The target is a transcriptional repressor from the Terrabacteria group, or possibly one domain of it.

Target sequence: MRNSIQRNLVYDIIQVSCDHPTADMVYLRAKQTMPKISLGTVYRNLNELVELGKILRINVPGDSDRFDKMLVKHSHFFCEKCKSILDINEINLNDVVNEIEINNNIKILSNQISLYGICSKCQEKK

Starting binder sequence: GLSVLSARVISMRQMPDGRTWVQRLRLRLRDDGVERTYAATATAHLDDDRHQDIKIRIERRLN

Predicted complex (target, then binder):
Amino acid sequence: MRNSIQRNLVYDIIQVSCDHPTADMVYLRAKQTMPKISLGTVYRNLNELVELGKILRINVPGDSDRFDKMLVKHSHFFCEKCKSILDINEINLNDVVNEIEINNNIKILSNQISLYGICSKCQEKK
Amino acid sequence: GLSVLSARVISMRQMPDGRTWVQRLRLRLRDDGVERTYAATATAHLDDDRHQDIKIRIERRLN
Repeated sequence: MRNSIQRNLVYDIIQVSCDHPTADMVYLRAKQTMPKISLGTVYRNLNELVELGKILRINVPGDSDRFDKMLVKHSHFFCEKCKSILDINEINLNDVVNEIEINNNIKILSNQISLYGICSKCQEKK
Repeated sequence: GLSVLSARVISMRQMPDGRTWVQRLRLRLRDDGVERTYAATATAHLDDDRHQDIKIRIERRLN
């Protein structure tokens, strides 16, 4: 399978990262193992892993996308002031999903949830 | 950490594409033991595989 070694490296970097890296950060880390890997290869593998549902893409308004491991019941809050990404431990959005299911007579099988706002620490700062 | 305790749907509008909904929400969040209520907007997009991407923007604090 072509590129499986490179894809596995990119996947493994995401799984051990705790800082929600950008593609450039993944690239720099990947070069430590595969010095000749290109940035284009890293982007392609990240995009493929997102399409396969194996990792998450986190959209950051006005900045580069970040990537995270795929965990069950895992959602993110993005602080627009300090640019921190916080994990959401528990999320009750049942009413949000139920309104859509009822109005369209469908069952939604999975949800990816992203919150954007100002975190408590930044609210305390002026 | 951060928890979404509840979300009340105030209104919902379906976009012309038939796959996108915009909802006005009242969110209750807990962050480091502090509970706050927010006005927020959810944009939900449903793909062909019944996977939904929900982006929620917090507009303002209510308390």

All structures and all shifts in binding described here are computed predictions, and none has been checked by experiment.

## Step 1: V4M

Val4, in the binder's first strand, rests against target Ile91 and makes backbone hydrogen bonds with Glu90 and Asn92. The substitution V4M leaves predicted binding essentially unchanged. Methionine keeps these contacts and also reaches target Leu93, apparently to little benefit. The starting sequence remains the working design.

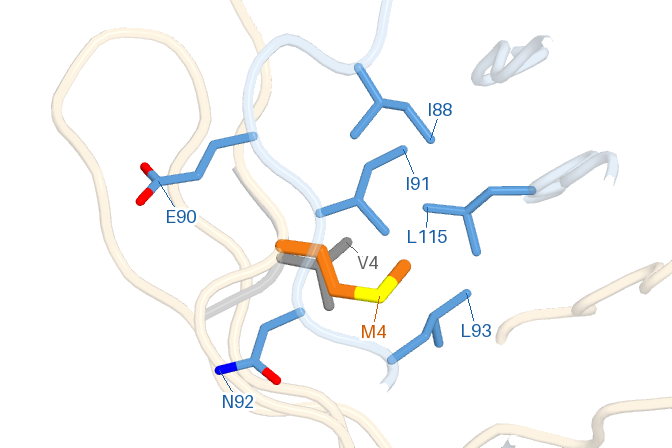
V4M near target Glu90, Ile91, Asn92 and Leu93, with the old side chain gray, the new one orange and target residues blue. Each close-up shows one of several predicted models, with close polar atoms joined by dashes; the text counts only contacts that most of the models share.

## Step 2: D32R

Binder Asp32 lies in a loop and has no lasting contact with the target. D32R ranks about level with the working design and is not kept. The arginine only grazes target Ser120 and Lys121, so this position is probably too peripheral for a charge reversal to matter.

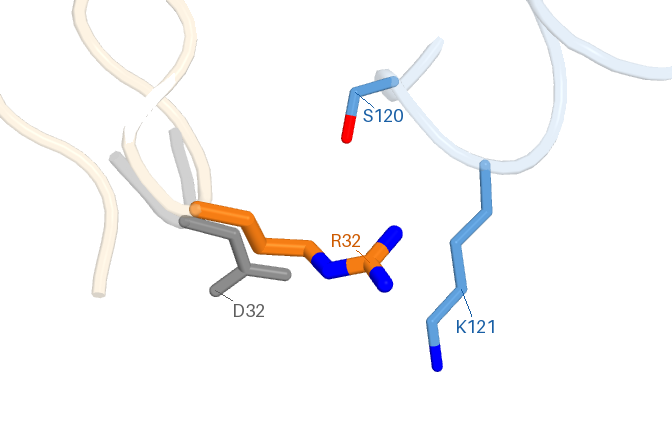
D32R beside target Ser120 and Lys121.

## Step 3: Q23M

In the binder's second strand, Gln23 touches target Val96 and hydrogen-bonds to its backbone. Q23M is computed to be neutral and is set aside. Methionine gives up the hydrogen bond but meets target Ile100 as well as Val96, which suggests a roughly even trade of polar for nonpolar contact.

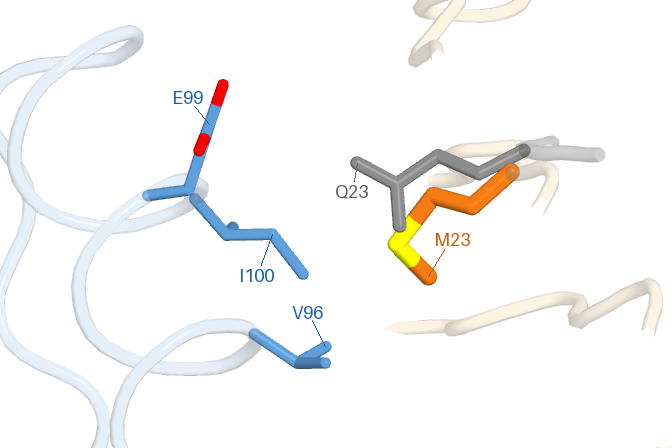
Q23M with target Val96, Glu99 and Ile100.

## Step 4: Q52L

Gln52 belongs to the binder's fourth strand, where its backbone pairs with target Ser110 and Gln112. Its side chain touches target Ile108 and hydrogen-bonds to Asn111. Q52L is predicted to boost binding and enters the working design.

Leucine preserves the strand pairing and lies against both Ile100 and Ile108 of the target, while binder Ile58 gains contact with target Leu115 and Gly117. A nonpolar side chain probably suits these isoleucines better than an amide, which is costly to remove from water, and this seems to outweigh the lost bond to Asn111.

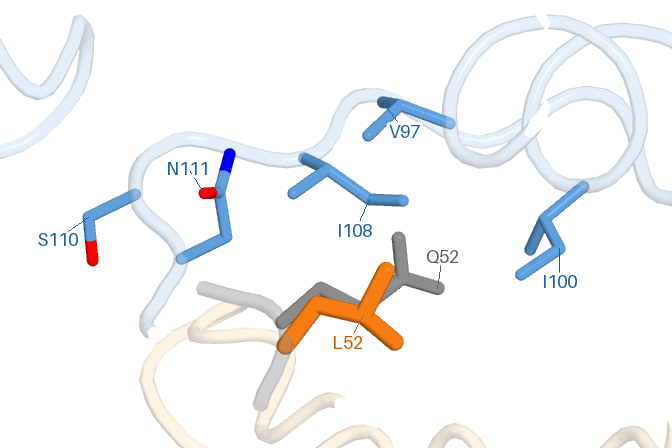
Q52L among target Ile100, Ile108 and Asn111.

## Step 5: R36K

Arg36, in the binder's third strand, hydrogen-bonds to target Ser120. R36K retains the positive charge and brings neither a predicted gain nor a loss, so arginine stays. Lysine merely brushes target Ser120 and Gln123, implying that the original hydrogen bond contributes little.

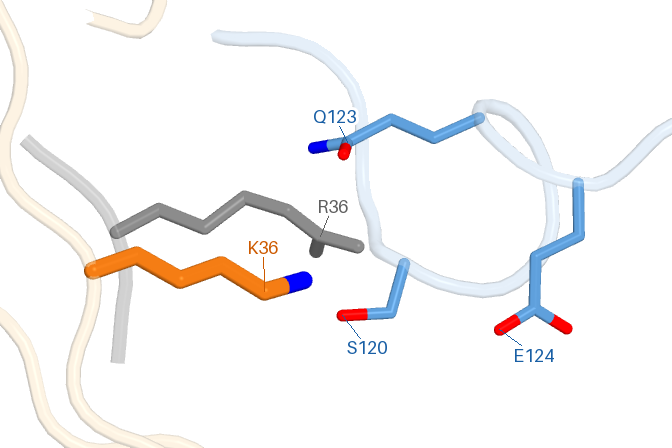
R36K near target Ser120, Gln123 and Glu124.

## Step 6: R50N

Binder Arg50, in the fourth strand, leans on target Leu109 and pairs with its backbone. R50N ranks worse and is discarded. Asparagine keeps both interactions, so the local contacts do not explain the result. Farther along the strand, binder Ile58 loses touch with target Leu115 and Gly117, which may contribute.

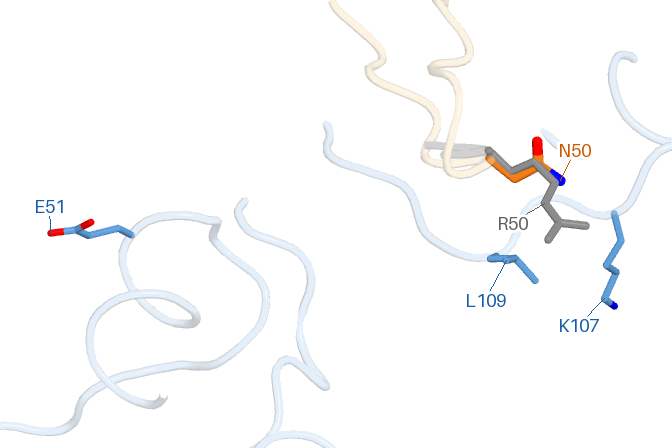
R50N with target Glu51, Lys107 and Leu109.

## Step 7: S3A and V4M

This step combines S3A and V4M in the binder's first strand, where Ser3 touches target Glu90 and Val4 touches Ile91. The pair is computed to make no appreciable difference and is not carried forward. Alanine still meets Glu90, and methionine again reaches target Leu93. However, binder Ile56 loses Leu93 and binder Ile54 loses target Ile113, so the packing may simply be redistributed.

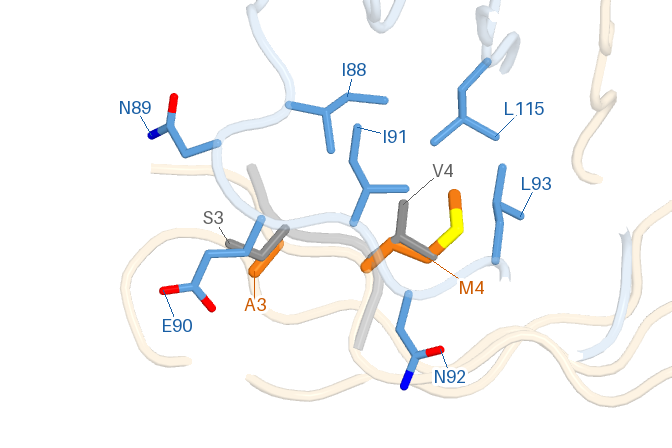
S3A and V4M beside target Glu90, Ile91 and Leu93.

## Step 8: G1N and R36Y

Binder Gly1 has only glancing contact with target Asn89, while binder Arg36 hydrogen-bonds to target Ser120. With G1N and R36Y together, the ranking hardly moves, and neither is kept. Asparagine forms a hydrogen bond to Asn89, whereas tyrosine loses the bond to Ser120. These effects could cancel, or both could be small.

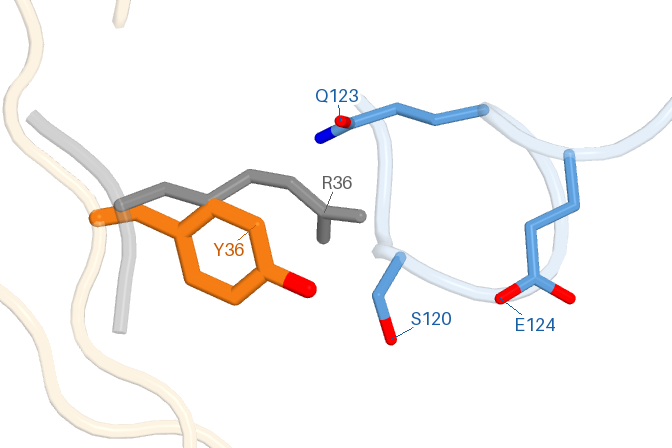
R36Y near target Ser120, Gln123 and Glu124.

## Step 9: S3A

S3A alone removes the hydroxyl from binder Ser3, which lies against target Glu90. The result is a predicted gain, and Ala3 joins Leu52 in the working design.

Alanine itself only skims target Asn89, but its surroundings rearrange. The backbone pairing of binder Leu2 and Val4 with target Asn89, Glu90 and Asn92 gives way to a hydrogen bond from the Val4 backbone to Asn89. Binder Ile54 now reaches target Leu93, and binder Ile56 reaches target Ile91. Better nonpolar packing along the fourth strand may account for the gain. Its absence in step 7 suggests that the benefit depends on the residue at position 4.

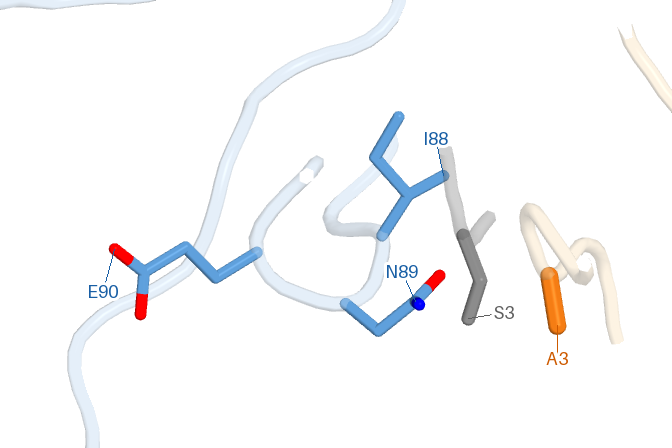
S3A with target Ile88, Asn89 and Glu90.

## Step 10: Q23M and K55R

Binder Gln23 now touches target Val96 without a hydrogen bond, and binder Lys55, in the fourth strand, lies against target Tyr116. The combination of Q23M and K55R is computed to be favorable, and both are carried forward.

Each new residue keeps the same partner, and binder Met12 loses contact with target Ile100, so the contacts offer no clear explanation. Methionine may suit the nonpolar valine, and arginine's flat guanidinium group may fit the tyrosine ring. Q23M was neutral in step 3, but in a different background, so neither substitution can take sole credit.

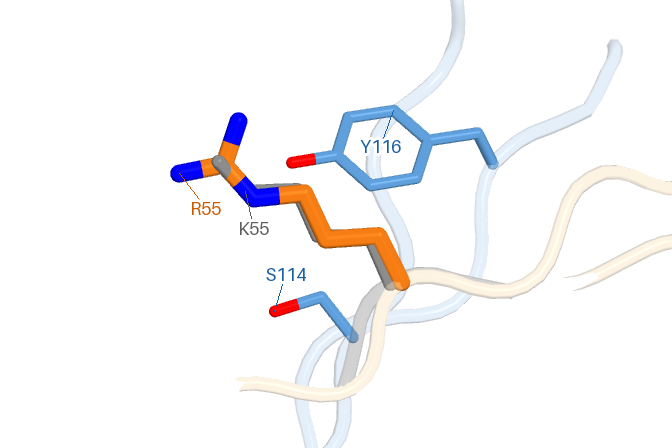
K55R beside target Ser114 and Tyr116.

## Step 11: L52N

Binder Leu52 sits against target Ile100 and Ile108. L52N puts a polar side chain of similar size there and is predicted to diminish binding sharply, so leucine stays. Asparagine maintains the backbone pairing and hydrogen-bonds to target Asn111, but loses Ile100. As with the original glutamine, this polar bond appears to be poor compensation for nonpolar packing.

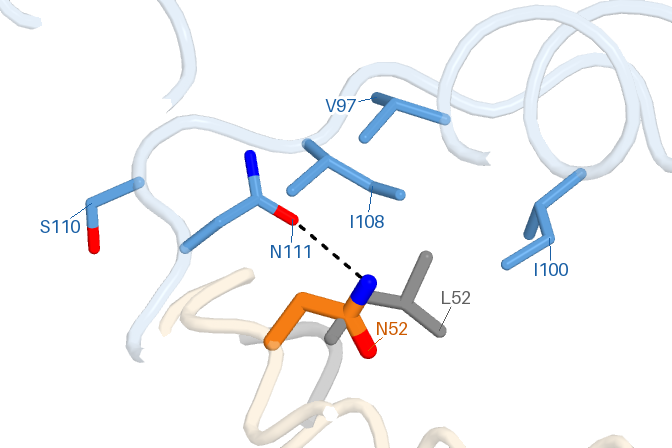
L52N among target Ile100, Ile108 and Asn111.

## Step 12: Q14A

Gln14, in the binder's first strand, hydrogen-bonds to target Asn104. Q14A is expected neither to help nor to hurt, and the working design keeps glutamine. Alanine makes no persistent target contact, so the bond seems dispensable, perhaps because water can satisfy these amides equally well.

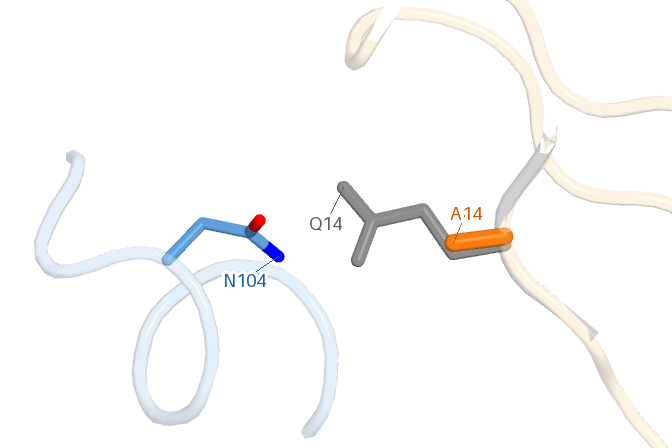
Q14A opposite target Asn104.

## Step 13: V4Q

Binder Val4 contacts target Ile91, and its backbone hydrogen-bonds to Asn89. V4Q gives a predicted loss and is dropped. Glutamine still touches Ile91, but the bond to Asn89 disappears, as does the contact between binder Ile58 and target Leu115. Since methionine was tolerated earlier, polarity is a likelier cause than length.

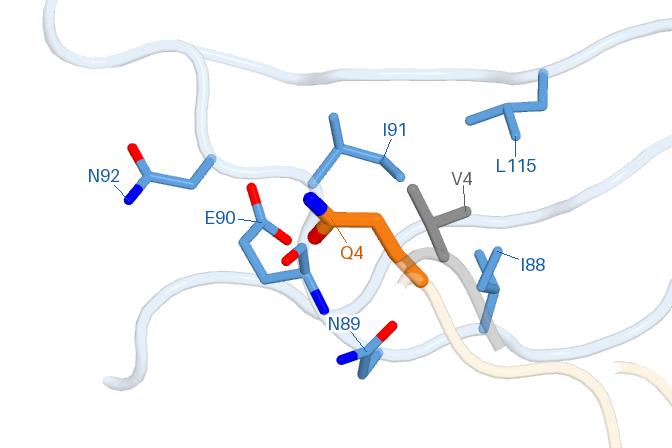
V4Q near target Asn89, Ile91 and Leu115.

## Step 14: M12I and L52Y

Met12, in the binder's first strand, touches target Glu99, while binder Leu52 meets target Ile100 and Ile108. The design carrying M12I and L52Y ranks far worse and is rejected.

Isoleucine keeps the Glu99 contact. Tyrosine retains leucine's partners, adds target Ile106 and hydrogen-bonds to Asn104, yet binder Ile54 and Ile56 lose target Leu93 and Ile91, respectively. The bulky ring may disturb the strand's fit, although M12I could also be responsible. More contacts at one position need not improve the whole interface.

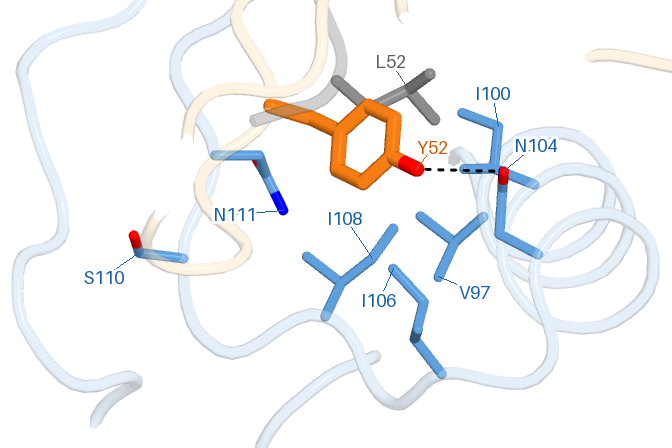
L52Y among target Ile100, Asn104, Ile106 and Ile108.

## Step 15: L27M and I56F

Leu27, in the binder's second strand, scarcely reaches target Leu115, whereas binder Ile56 nestles among target Ile91, Ile113 and Leu115. Together, L27M and I56F are computed to be strongly unfavorable, and neither is retained.

Methionine makes fuller contact with Leu115, and phenylalanine exchanges target Ile91 for Leu93. Nearby, binder Ile54 loses both Leu93 and Ile113. Crowding by the aromatic ring is plausible, but the effects of the two substitutions cannot be separated.

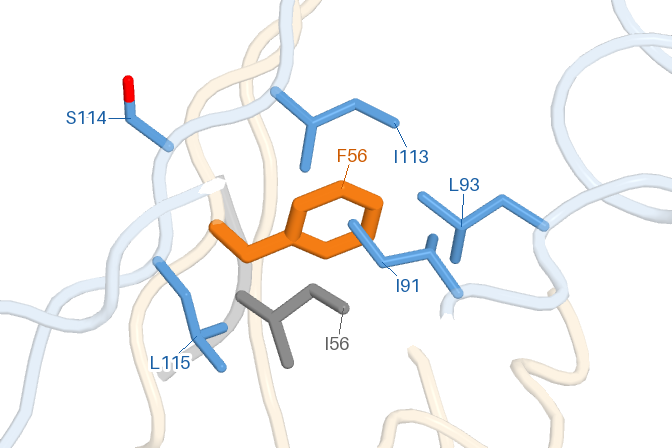
I56F with target Ile91, Leu93, Ile113 and Leu115.

## Step 16: D53I

Asp53, in the binder's fourth strand, makes only marginal contact with target Gln112. D53I is expected to hurt binding and is not adopted. Isoleucine settles against Gln112, but binder Ile54 and Ile56 again lose target Leu93 and Ile91. Side chains alternate between the faces of a strand, so position 53 probably points away from the nonpolar cluster, where a polar residue is more suitable.

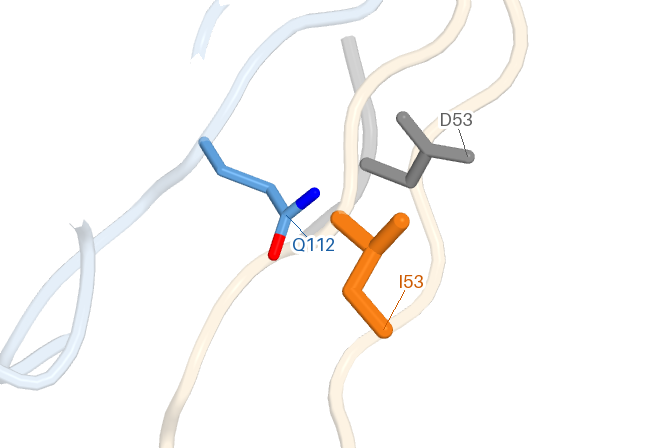
D53I beside target Gln112.

## What the target wants from a binder

The best design is the one reached in step 10. It carries S3A, Q23M, Q52L and K55R, ranks far better than the start, and has a confidently predicted interface.

Final binder sequence: GLAVLSARVISMRQMPDGRTWVMRLRLRLRDDGVERTYAATATAHLDDDRHLDIRIRIERRLN

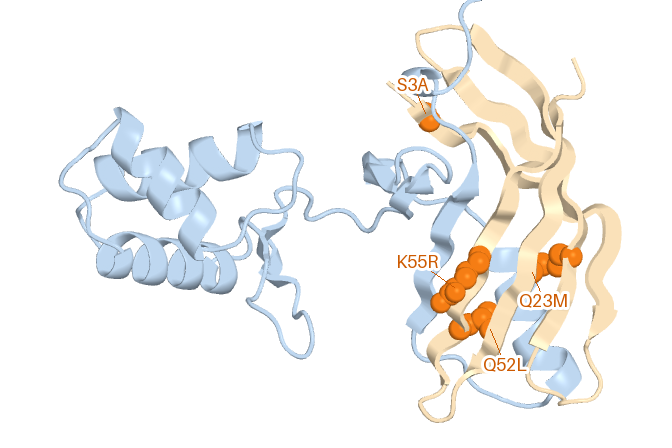
The final complex, with the target pale blue, the binder pale orange and the side chains that differ from the start shown as orange spheres.

The predictions favor a binder strand, here residues 50 to 58, that pairs its backbone with the target from Leu109 to Tyr116. Binder Leu52, Ile54, Ile56 and Ile58 present aliphatic side chains to target Ile91, Leu93, Ile100, Ile108, Ile113 and Leu115. The clearest preference is at position 52, where leucine outranks both glutamine and asparagine.

Around this core, the favored binder keeps Arg50 against target Leu109, Asp53 near Gln112, and Arg57 in a salt bridge with Glu80, although position 57 was never varied. Binder Met23 and Arg55, facing target Val96 and Tyr116, are supported as a pair. In the first strand, the predictions favor alanine at position 3 alongside the nonpolar Val4.

They argue against amides at binder positions 4 and 52, asparagine at 50 and isoleucine at 53. Aromatic rings at 52 and 56 also look risky, though each was tried only with a second substitution. Changes to peripheral polar residues at 14, 32 and 36 make little predicted difference, so the fit of the nonpolar core deserves attention first.